Designing a minibinder against SdhE, swap by swap

A tyrosine on one of the target's helices is the most distinctive residue at this site, offering a broad ring to pack against among lysine, glutamine and arginine neighbours. The target is the FAD assembly factor SdhE from Alphaproteobacteria, and the design is a helical minibinder of 93 residues. All structures and binding effects here are computed, not measured.

Target sequence: MTNKEILKKQIIYRSTHRGTKEMDLLLGNFVKKNIGKFTDSELKDLENLLEIDDEILLKWFFGKNNKNLVPLSKISKMFKEFKS

Starting binder: MSEKELRKVSRKELERLAEEGKEEVREFIEEFVRENGVNVSDEKLEELMDEAGKRGIDFLVKNGVALSSSLRRKLRDAFVKELLILLGEYQNQ

Structure prediction before any mutation:
Amino acid sequence: MTNKEILKKQIIYRSTHRGTKEMDLLLGNFVKKNIGKFTDSELKDLENLLEIDDEILLKWFFGKNNKNLVPLSKISKMFKEFKS
Amino acid sequence: MSEKELRKVSRKELERLAEEGKEEVREFIEEFVRENGVNVSDEKLEELMDEAGKRGIDFLVKNGVALSSSLRRKLRDAFVKELLILLGEYQNQ
């Protein structure tokens, strides 16, 4: 396996095994649907997004007036707009 | 930053967490092996899982790790990464 293939498989694992059922489904489905088209830079932004705890991600994703909870990137914008 | 993030974590605590994490990752790894046709015996897979655990712990110790709410997740993620690397290397032999 190549390093990029290993990275993508680890990212899929991380997005589906976060520890909350709601975020596992939401983030996991987003990643599985979109990861095939991401550039190396976008994969790095995705890794940074995955480092954020589910409690913060859930508050950011569903809440209002949530600026500064999650760094703005193309990936975080795509995720916030994602419909499962 | 919380005070817990500044505390050192003993290697014994990391070993306990890694052992708990083996059960969490086993289903994923067995599915990965099946889906990708990795030719590995159950005995060899267990050996690689043990080695991956050691490498994950070593990585966290070398890079400095603090006890935090995310520690268990970080160790598990490192474990999976190291195991995928080892499986790829094994398959190329």
């Amino acid at each position: 396996m190549t390093n990029k293939e290993i990275l993508k498989k680890q990212i899929i694992y991380r997005s589906t095994h976060r520890g909350t059922k709601e975020m596992d489904l939401l983030l996991g489905n987003f990643v599985k649907k979109n990861i095939g088209k991401f550039t190396d830079s976008e994969l790095k932004d995705l890794e940074n997004l995955l480092e954020i705890d589910d409690e913060i991600l859930l508050k950011w994703f569903f809440g209002k007036n949530n600026k500064n909870l999650v760094p703005l990137s193309k990936i975080s914008k795509m995720f916030k707009e994602f419909k499962s | 930053m919380s005070e817990k993030e500044l505390r050192k974590v003993s290697r014994k605590e990391l070993e306990r967490l890694a052992e708990e994490g083996k059960e969490e990752v086993r289903e994923f790894i067995e599915e990965f092996v099946r889906e990708n046709g990795v030719n590995v015996s159950d005995e060899k897979l267990e050996e690689l899982m043990d080695e991956a655990g050691k490498r994950g712990i070593d990585f966290l110790v070398k890079n400095g790790v603090a006890l935090s709410s995310s520690l268990r997740r970080k160790l598990r993620d490192a474990f999976v990464k190291e195991l995928l690397i080892l499986l790829g290397e094994y398959q190329n032999q």

At the start, binder residues V25, F28, R76 and V80 surround that tyrosine, Y13. The binder's third helix runs along the site, from target D53 and H17 at one end to I6 at the other. Every swap below is in the binder, and each trial is compared with the working design, meaning the best so far. Swaps carry forward only when they improve on it.

Trial 1 is R76W/D77F/V80L, all in helix 3. R76 hydrogen-bonds to target Y13 and the H17 backbone, D77 forms a salt bridge with target R14, and V80 rests against Y13. With these swaps, the binder's predicted hold loosens. The variant cannot be placed reliably on the target. Trading polar bonds for bulk may be responsible, but no single swap can be blamed.

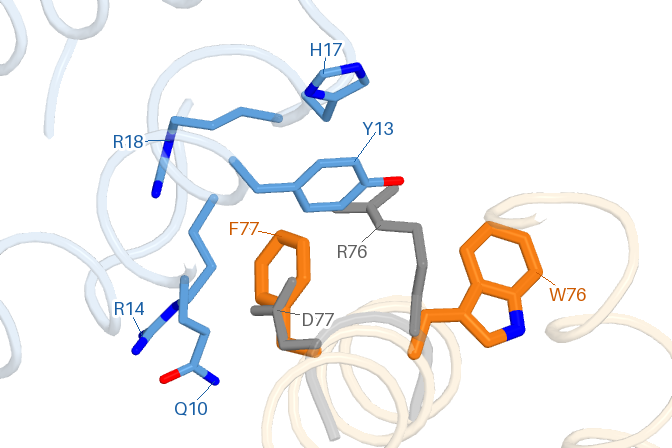
D77F and R76W near target Y13, R14 and H17, with old side chains in gray, new ones in orange and target residues in blue. Each close-up shows one of several predicted models, with close polar atoms joined by dashes; the text follows the consensus of the predictions, so the two can differ.

Trial 2 is N36R/K81Y/G88W. N36 in helix 1 grazes target K9, while in helix 3, K81 lies against target Q10 and G88 brushes M1. Introducing them leaves predicted affinity about unchanged. Y81 and W88 both reach target I6, and W88 also bonds to the M1 backbone. However, R36 puts a positive charge beside target K9, which may offset those gains.

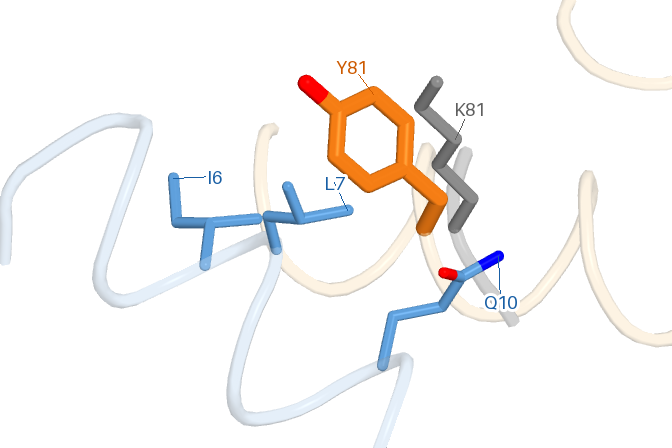
K81Y beside target I6, L7 and Q10.

Trial 3 is K62N/G88S. K62 in helix 2 has no lasting contact with the target, and G88 only skims target M1. The modelled complex is likely tighter, so this becomes the working design. S88 now sits against target I6, while N62 stays out of the interface. Elsewhere, N36 gains target M1 and D77 loses its salt bridge to R14. The serine's packing is the more obvious explanation, though the two swaps are not separated.

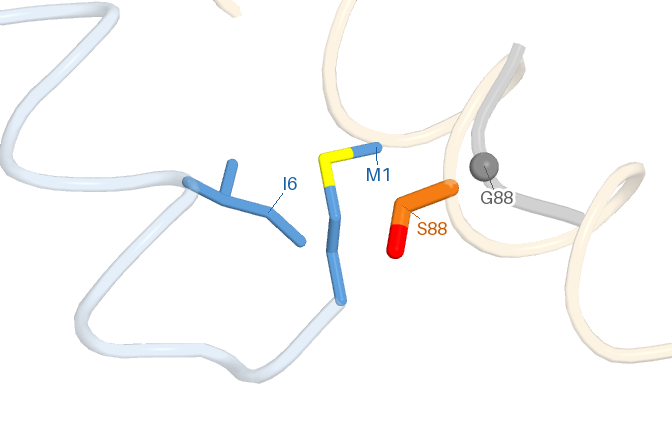
G88S beside target M1 and I6.

Trial 4 is D77N, which removes the charge from a side chain lying against target R14. It is predicted to be an affinity-reducing change. N77 still contacts R14 and adds a backbone hydrogen bond with target Q10, but V25 comes away from Y13. An acid probably suits the nearby arginine better than a similarly sized amide, even without a steady salt bridge.

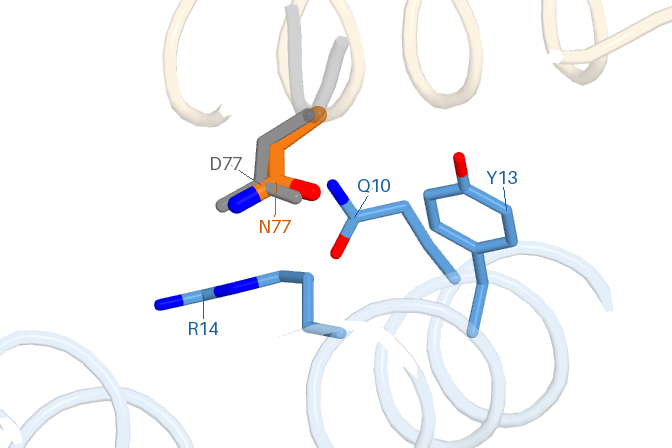
D77N beside target Q10, Y13 and R14.

Trial 5 is R76Y/L84W. R76 now only brushes target Y13 and H17, whereas L84, further along helix 3, nestles against K9 and Q10. With this pair, the predicted hold loosens greatly. No dependable binding arrangement emerges. Tryptophan may be too large for the leucine's place against the target helix, although Y76 could contribute.

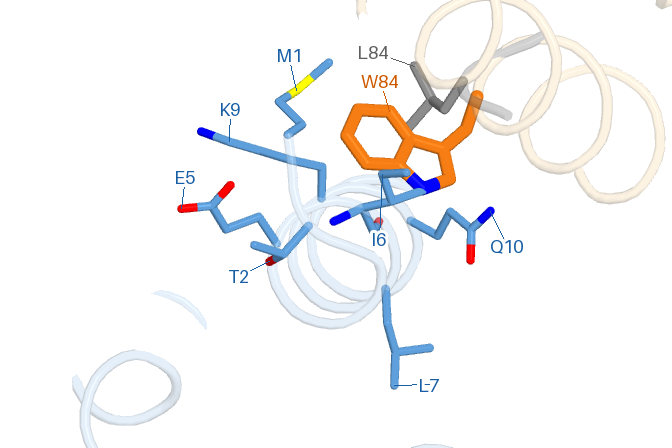
L84W, laid onto the earlier design's pose, near target I6, K9 and Q10.

Trial 6 is N36E/S88M, at positions touching target M1 and I6 respectively. Introducing them leaves computed affinity roughly where it is, and neither is kept. E36 forms a salt bridge with target K9, and M88 covers both M1 and I6. Meanwhile V25 loses target Y13, so gains at the edge may be balanced by losses elsewhere.

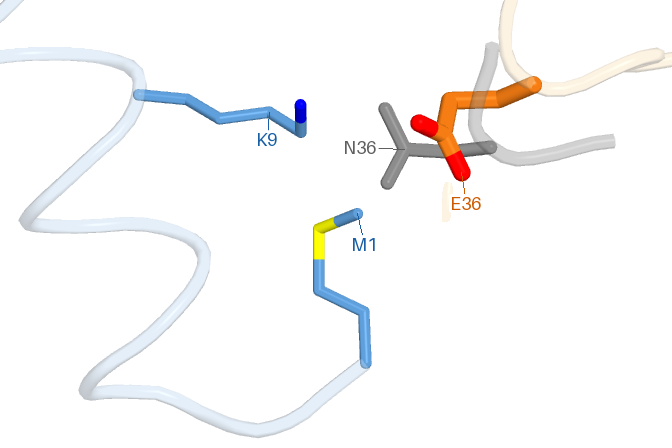
N36E beside target M1 and K9.

Trial 7 is V25I/S88G. V25 in helix 1 leans on target Y13, and S88 on I6. The predicted complex is likely looser than with the working design. Both replacements make only glancing contact with those partners. Glycine has no side chain to offer, and the larger isoleucine apparently fits no better than valine, so either could account for the loss.

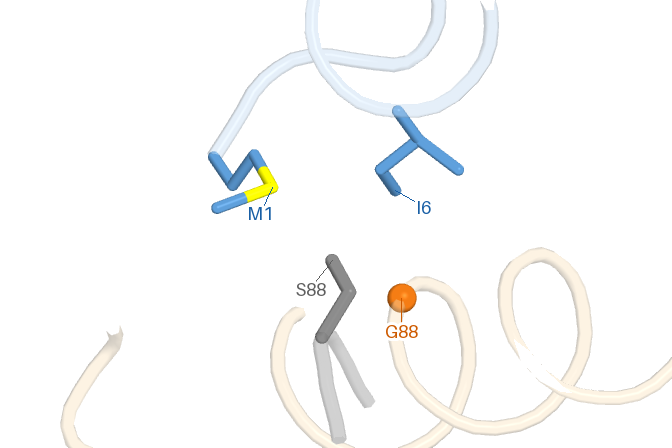
S88G beside target M1 and I6.

Trial 8 is E35Q/V80W/L84F. E35 in helix 1 pairs with target K9, V80 touches Y13, and L84 lies on K9 and Q10. The combination is predicted to be strongly affinity-reducing. The binder's position becomes uncertain. Two large rings may crowd a close-fitting part of the interface, and glutamine cannot keep the salt bridge.

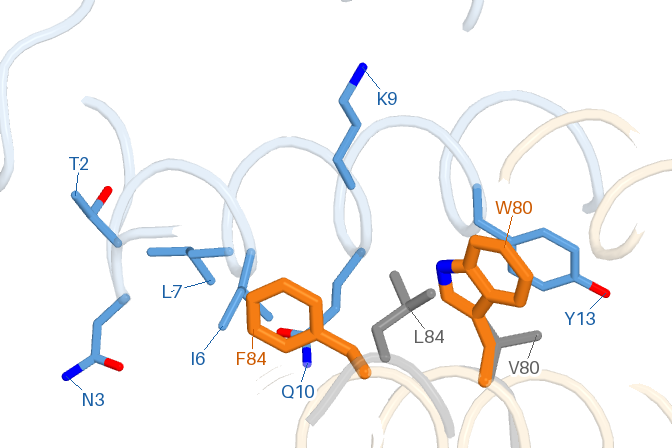
L84F and V80W, laid onto the earlier design's pose, near target K9, Q10 and Y13.

Trial 9 is F28E, replacing a helix 1 ring that sits against target Y13. With this swap alone, the modelled hold loosens sharply. There is no trustworthy structure from which to read new contacts. The likely cost is placing a charge where nonpolar packing used to be, which could also disturb the binder's own fold.

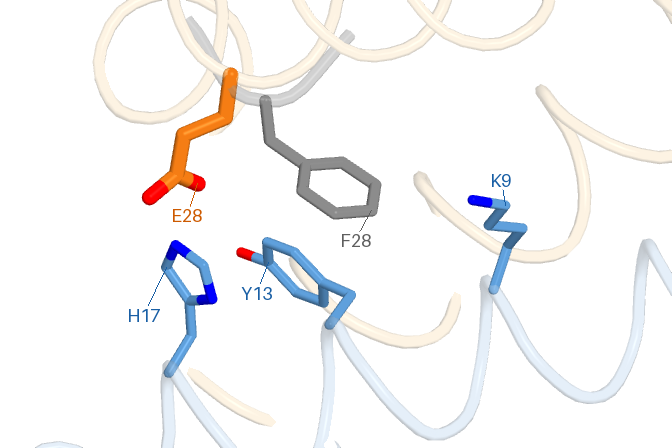
F28E, laid onto the earlier design's pose, near target K9, Y13 and H17.

Trial 10 is D77L/S88M. D77 contacts target R14, and S88 contacts I6. Introducing the pair greatly decreases predicted affinity, and the binder finds no well-defined placement. Since M88 is tolerated in trial 6, albeit in different company, suspicion falls on leucine, which offers the target's arginine no polar partner.

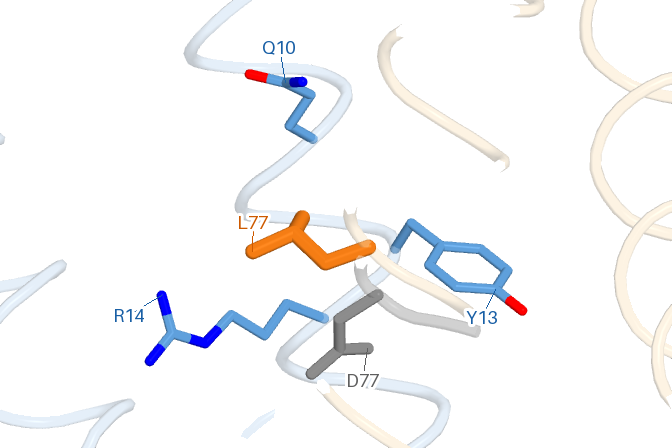
D77L beside target Q10, Y13 and R14.

Trial 11 is A66K/R73M/D77T. A66 is in a loop with no steady target contact. R73 in helix 3 bridges to target D53 and lies along R18 despite their like charges, and D77 touches R14. The modelled complex is likely much looser. Its geometry is unresolved, but removing two charges that complement the target is a plausible cause.

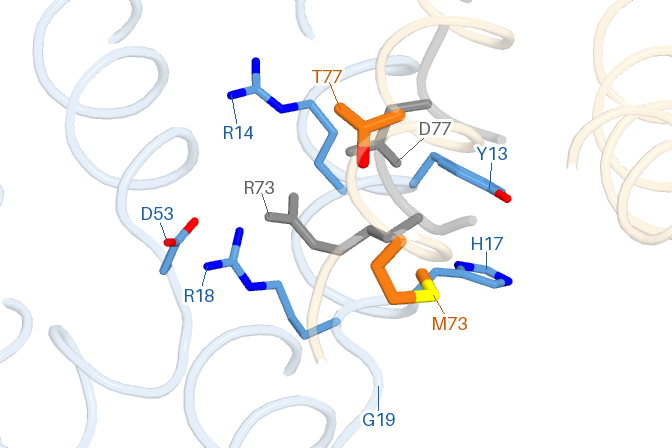
R73M and D77T near target R14, H17, R18 and D53.

Trial 12 is R73M alone, changing the residue that touches target R18 and D53. This is computed to be an affinity-reducing change. Methionine loses the salt bridge and hardly reaches R18. The arginine's pairing and packing therefore seem to outweigh any repulsion from R18. The milder loss than in trial 11 suggests that the other swaps there add to the damage.

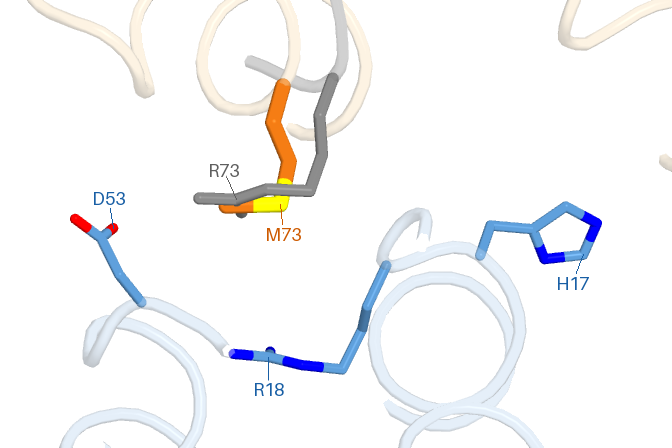
R73M beside target H17, R18 and D53.

Trial 13 is F32M/S88Q/N92D. F32 in helix 1 covers target M1 and K9, S88 touches I6, and N92, near the binder's end, grazes M1. With these swaps, the expected hold loosens. M32 keeps only K9 and D92 has no stable partner, although Q88 adds packing and a backbone hydrogen bond at target M1. Losing the aromatic ring may cost more than the glutamine recovers.

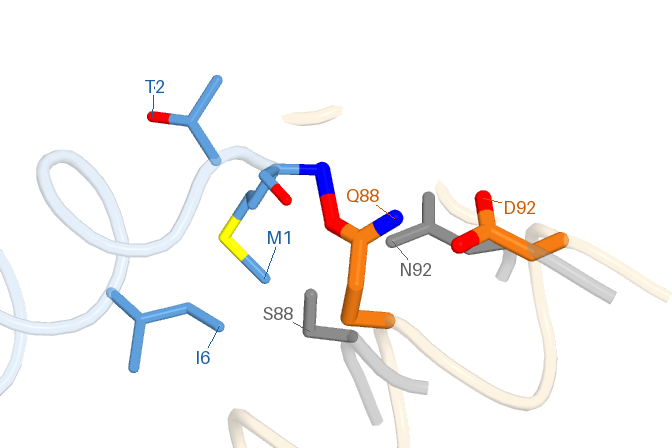
S88Q and N92D near target M1, T2 and I6.

Trial 14 is F28K/N36H/L84F. F28 contacts target Y13, N36 contacts M1, and L84 contacts K9 and Q10. Introducing them lowers predicted affinity steeply, leaving no reliable picture of the complex. A charge at position 28 echoes trial 9, and a ring at 84 echoes trials 5 and 8, so either or both may be at fault.

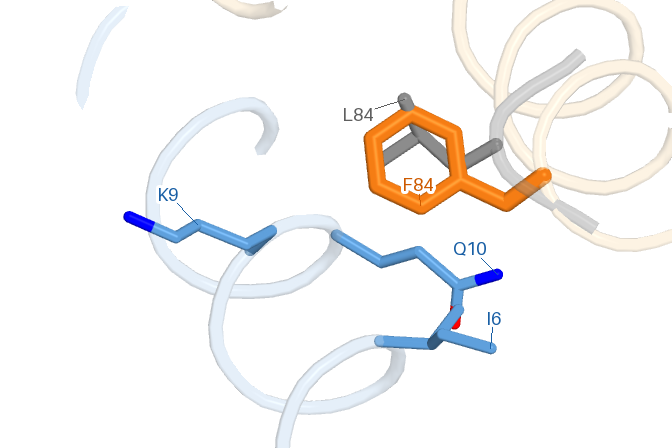
L84F, laid onto the earlier design's pose, near target I6, K9 and Q10.

Trial 15 is K81D, reversing the charge of a residue that has packing and a backbone hydrogen bond with target Q10. The predicted complex is likely far tighter, and D81 joins the working design. Aspartate keeps both Q10 contacts and adds a salt bridge to target R14. Putting an acid in place of a base near that arginine probably explains the gain, and here the swap stands alone.

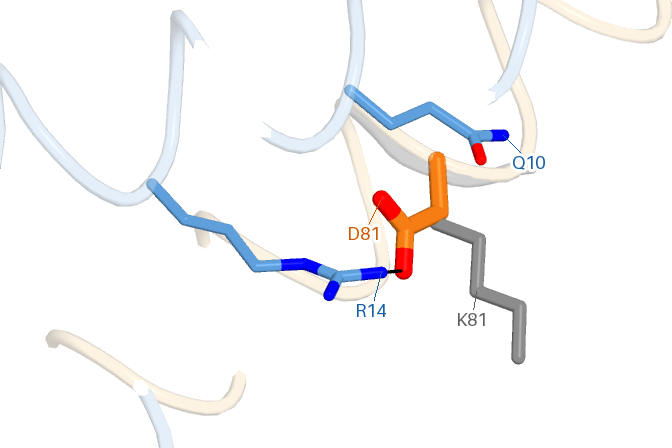
K81D beside target Q10 and R14.

Trial 16 is R16K/D81K/S88G. Binder R16 in helix 1 has no steady partner on the target, D81 engages target Q10 and R14, and S88 touches I6. The variant is predicted to be strongly affinity-reducing. K16 remains out of contact, G88 scarcely reaches I6, and K81 pairs with target E47 instead of R14. That alternative bridge apparently cannot make up for undoing two earlier swaps.

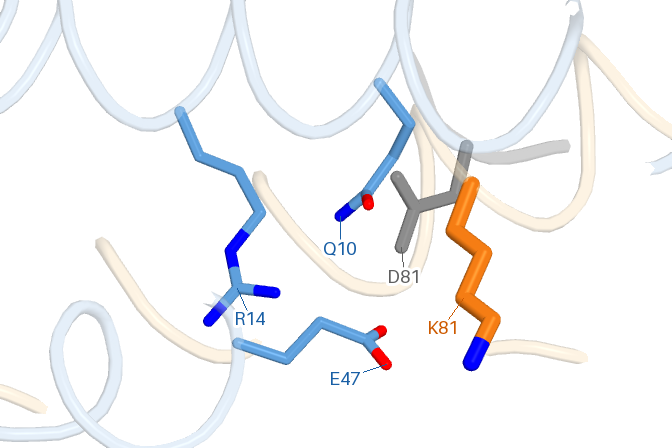
D81K beside target Q10, R14 and E47.

Trial 17 is F28V/F32P. F28 rests on target Y13, and F32 on M1 and K9. With both rings replaced, the computed hold loosens. V28 still reaches Y13, but P32 only brushes K9, and proline may also distort helix 1. The loss is smaller than with F28E, consistent with position 28 tolerating a smaller nonpolar residue better than a charge.

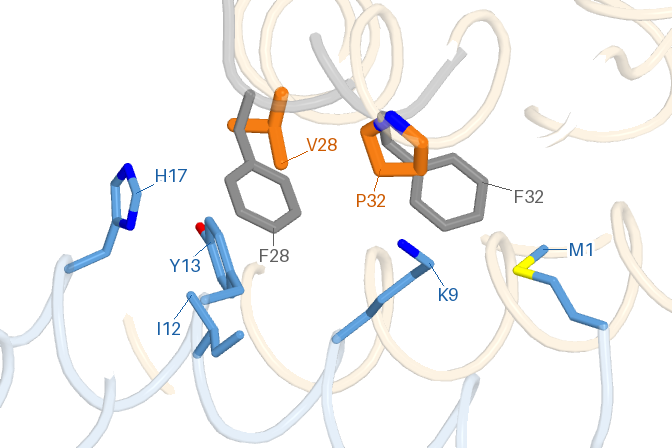
F28V and F32P near target M1, K9 and Y13.

Trial 18 is D81L, at the aspartate that engages target Q10 and R14. Introducing it decreases predicted affinity. Leucine still lies against Q10 but loses the hydrogen bond and salt bridge. Binder D77 takes over the pairing with R14 without making good the loss, which suggests that the acid's position matters.

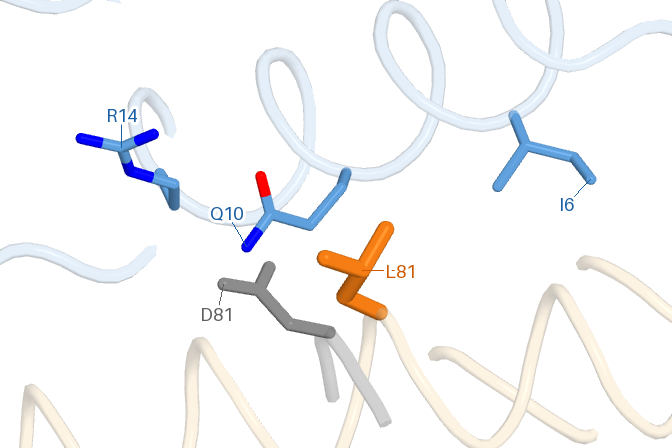
D81L beside target I6, Q10 and R14.

Trial 19 is E5G/R26V/D77Y. Binder E5, in a loop, and R26, in helix 1, make no lasting target contact, while D77 lies against target R14. The modelled complex is likely tighter, and all three swaps are kept. Y77 spreads across target Y13, R14 and H17 and hydrogen-bonds to the backbones of the latter two.

The binder also shifts. V25 and F28 leave target Y13 and F32 leaves M1, while helix 2 brings M49 onto Y13 and both D42 and L45 onto K9. Tyrosine's combination of ring and hydroxyl is the likeliest cause, perhaps helped by D81 already pairing with R14. G5 and V26 stay out of contact, but an indirect role in the shift cannot be excluded.

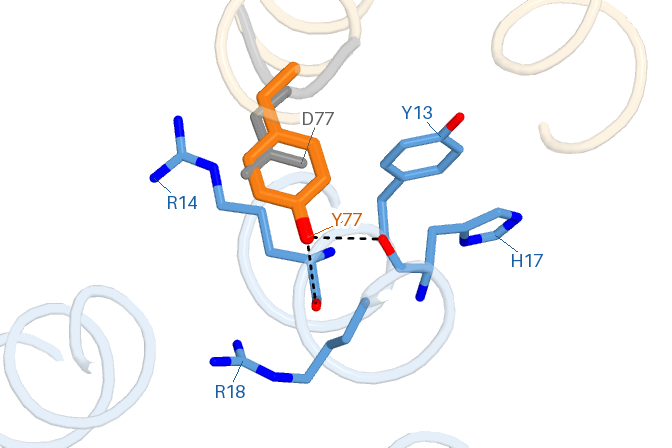
D77Y beside target Y13, R14, H17 and R18.

The best design overall carries E5G/R26V/K62N/D77Y/K81D/G88S. It is predicted to bind far better than the start, with a confidently modelled interface.

Final binder: MSEKGLRKVSRKELERLAEEGKEEVVEFIEEFVRENGVNVSDEKLEELMDEAGKRGIDFLVNNGVALSSSLRRKLRYAFVDELLILLSEYQNQ

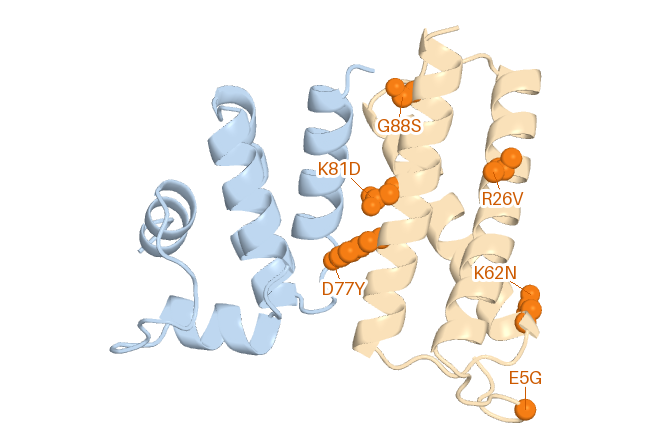
The final complex, with the target in pale blue, the binder in pale orange and side chains that differ from the start as orange spheres.

The predictions favor a binder whose third helix matches the target's charges, with aspartate at 81 for target Q10 and R14, and arginine at 73 for target D53. Single swaps support both. With less certainty, because they arrive alongside other swaps, they favor tyrosine at 77 for the target's Y13, R14 and H17 patch, and serine over glycine at 88 for M1 and I6. Compact nonpolar residues, V80 and L84, cover target Y13, K9 and Q10.

In the final model, helix 2 supports this with nonpolar M49 and L45 against target Y13 and K9, and acidic D42 and D50 bonding to K9 and H17. Binder L87 and Q91 add packing and a hydrogen bond at target M1. The predictions disfavor a charge at binder position 28, at least while helix 1 faces the tyrosine, as well as the variants with aromatic bulk at 76, 80 or 84, or with asparagine, leucine or threonine at 77. Extra contacts around the target's N-terminus do not by themselves promise tighter predicted binding.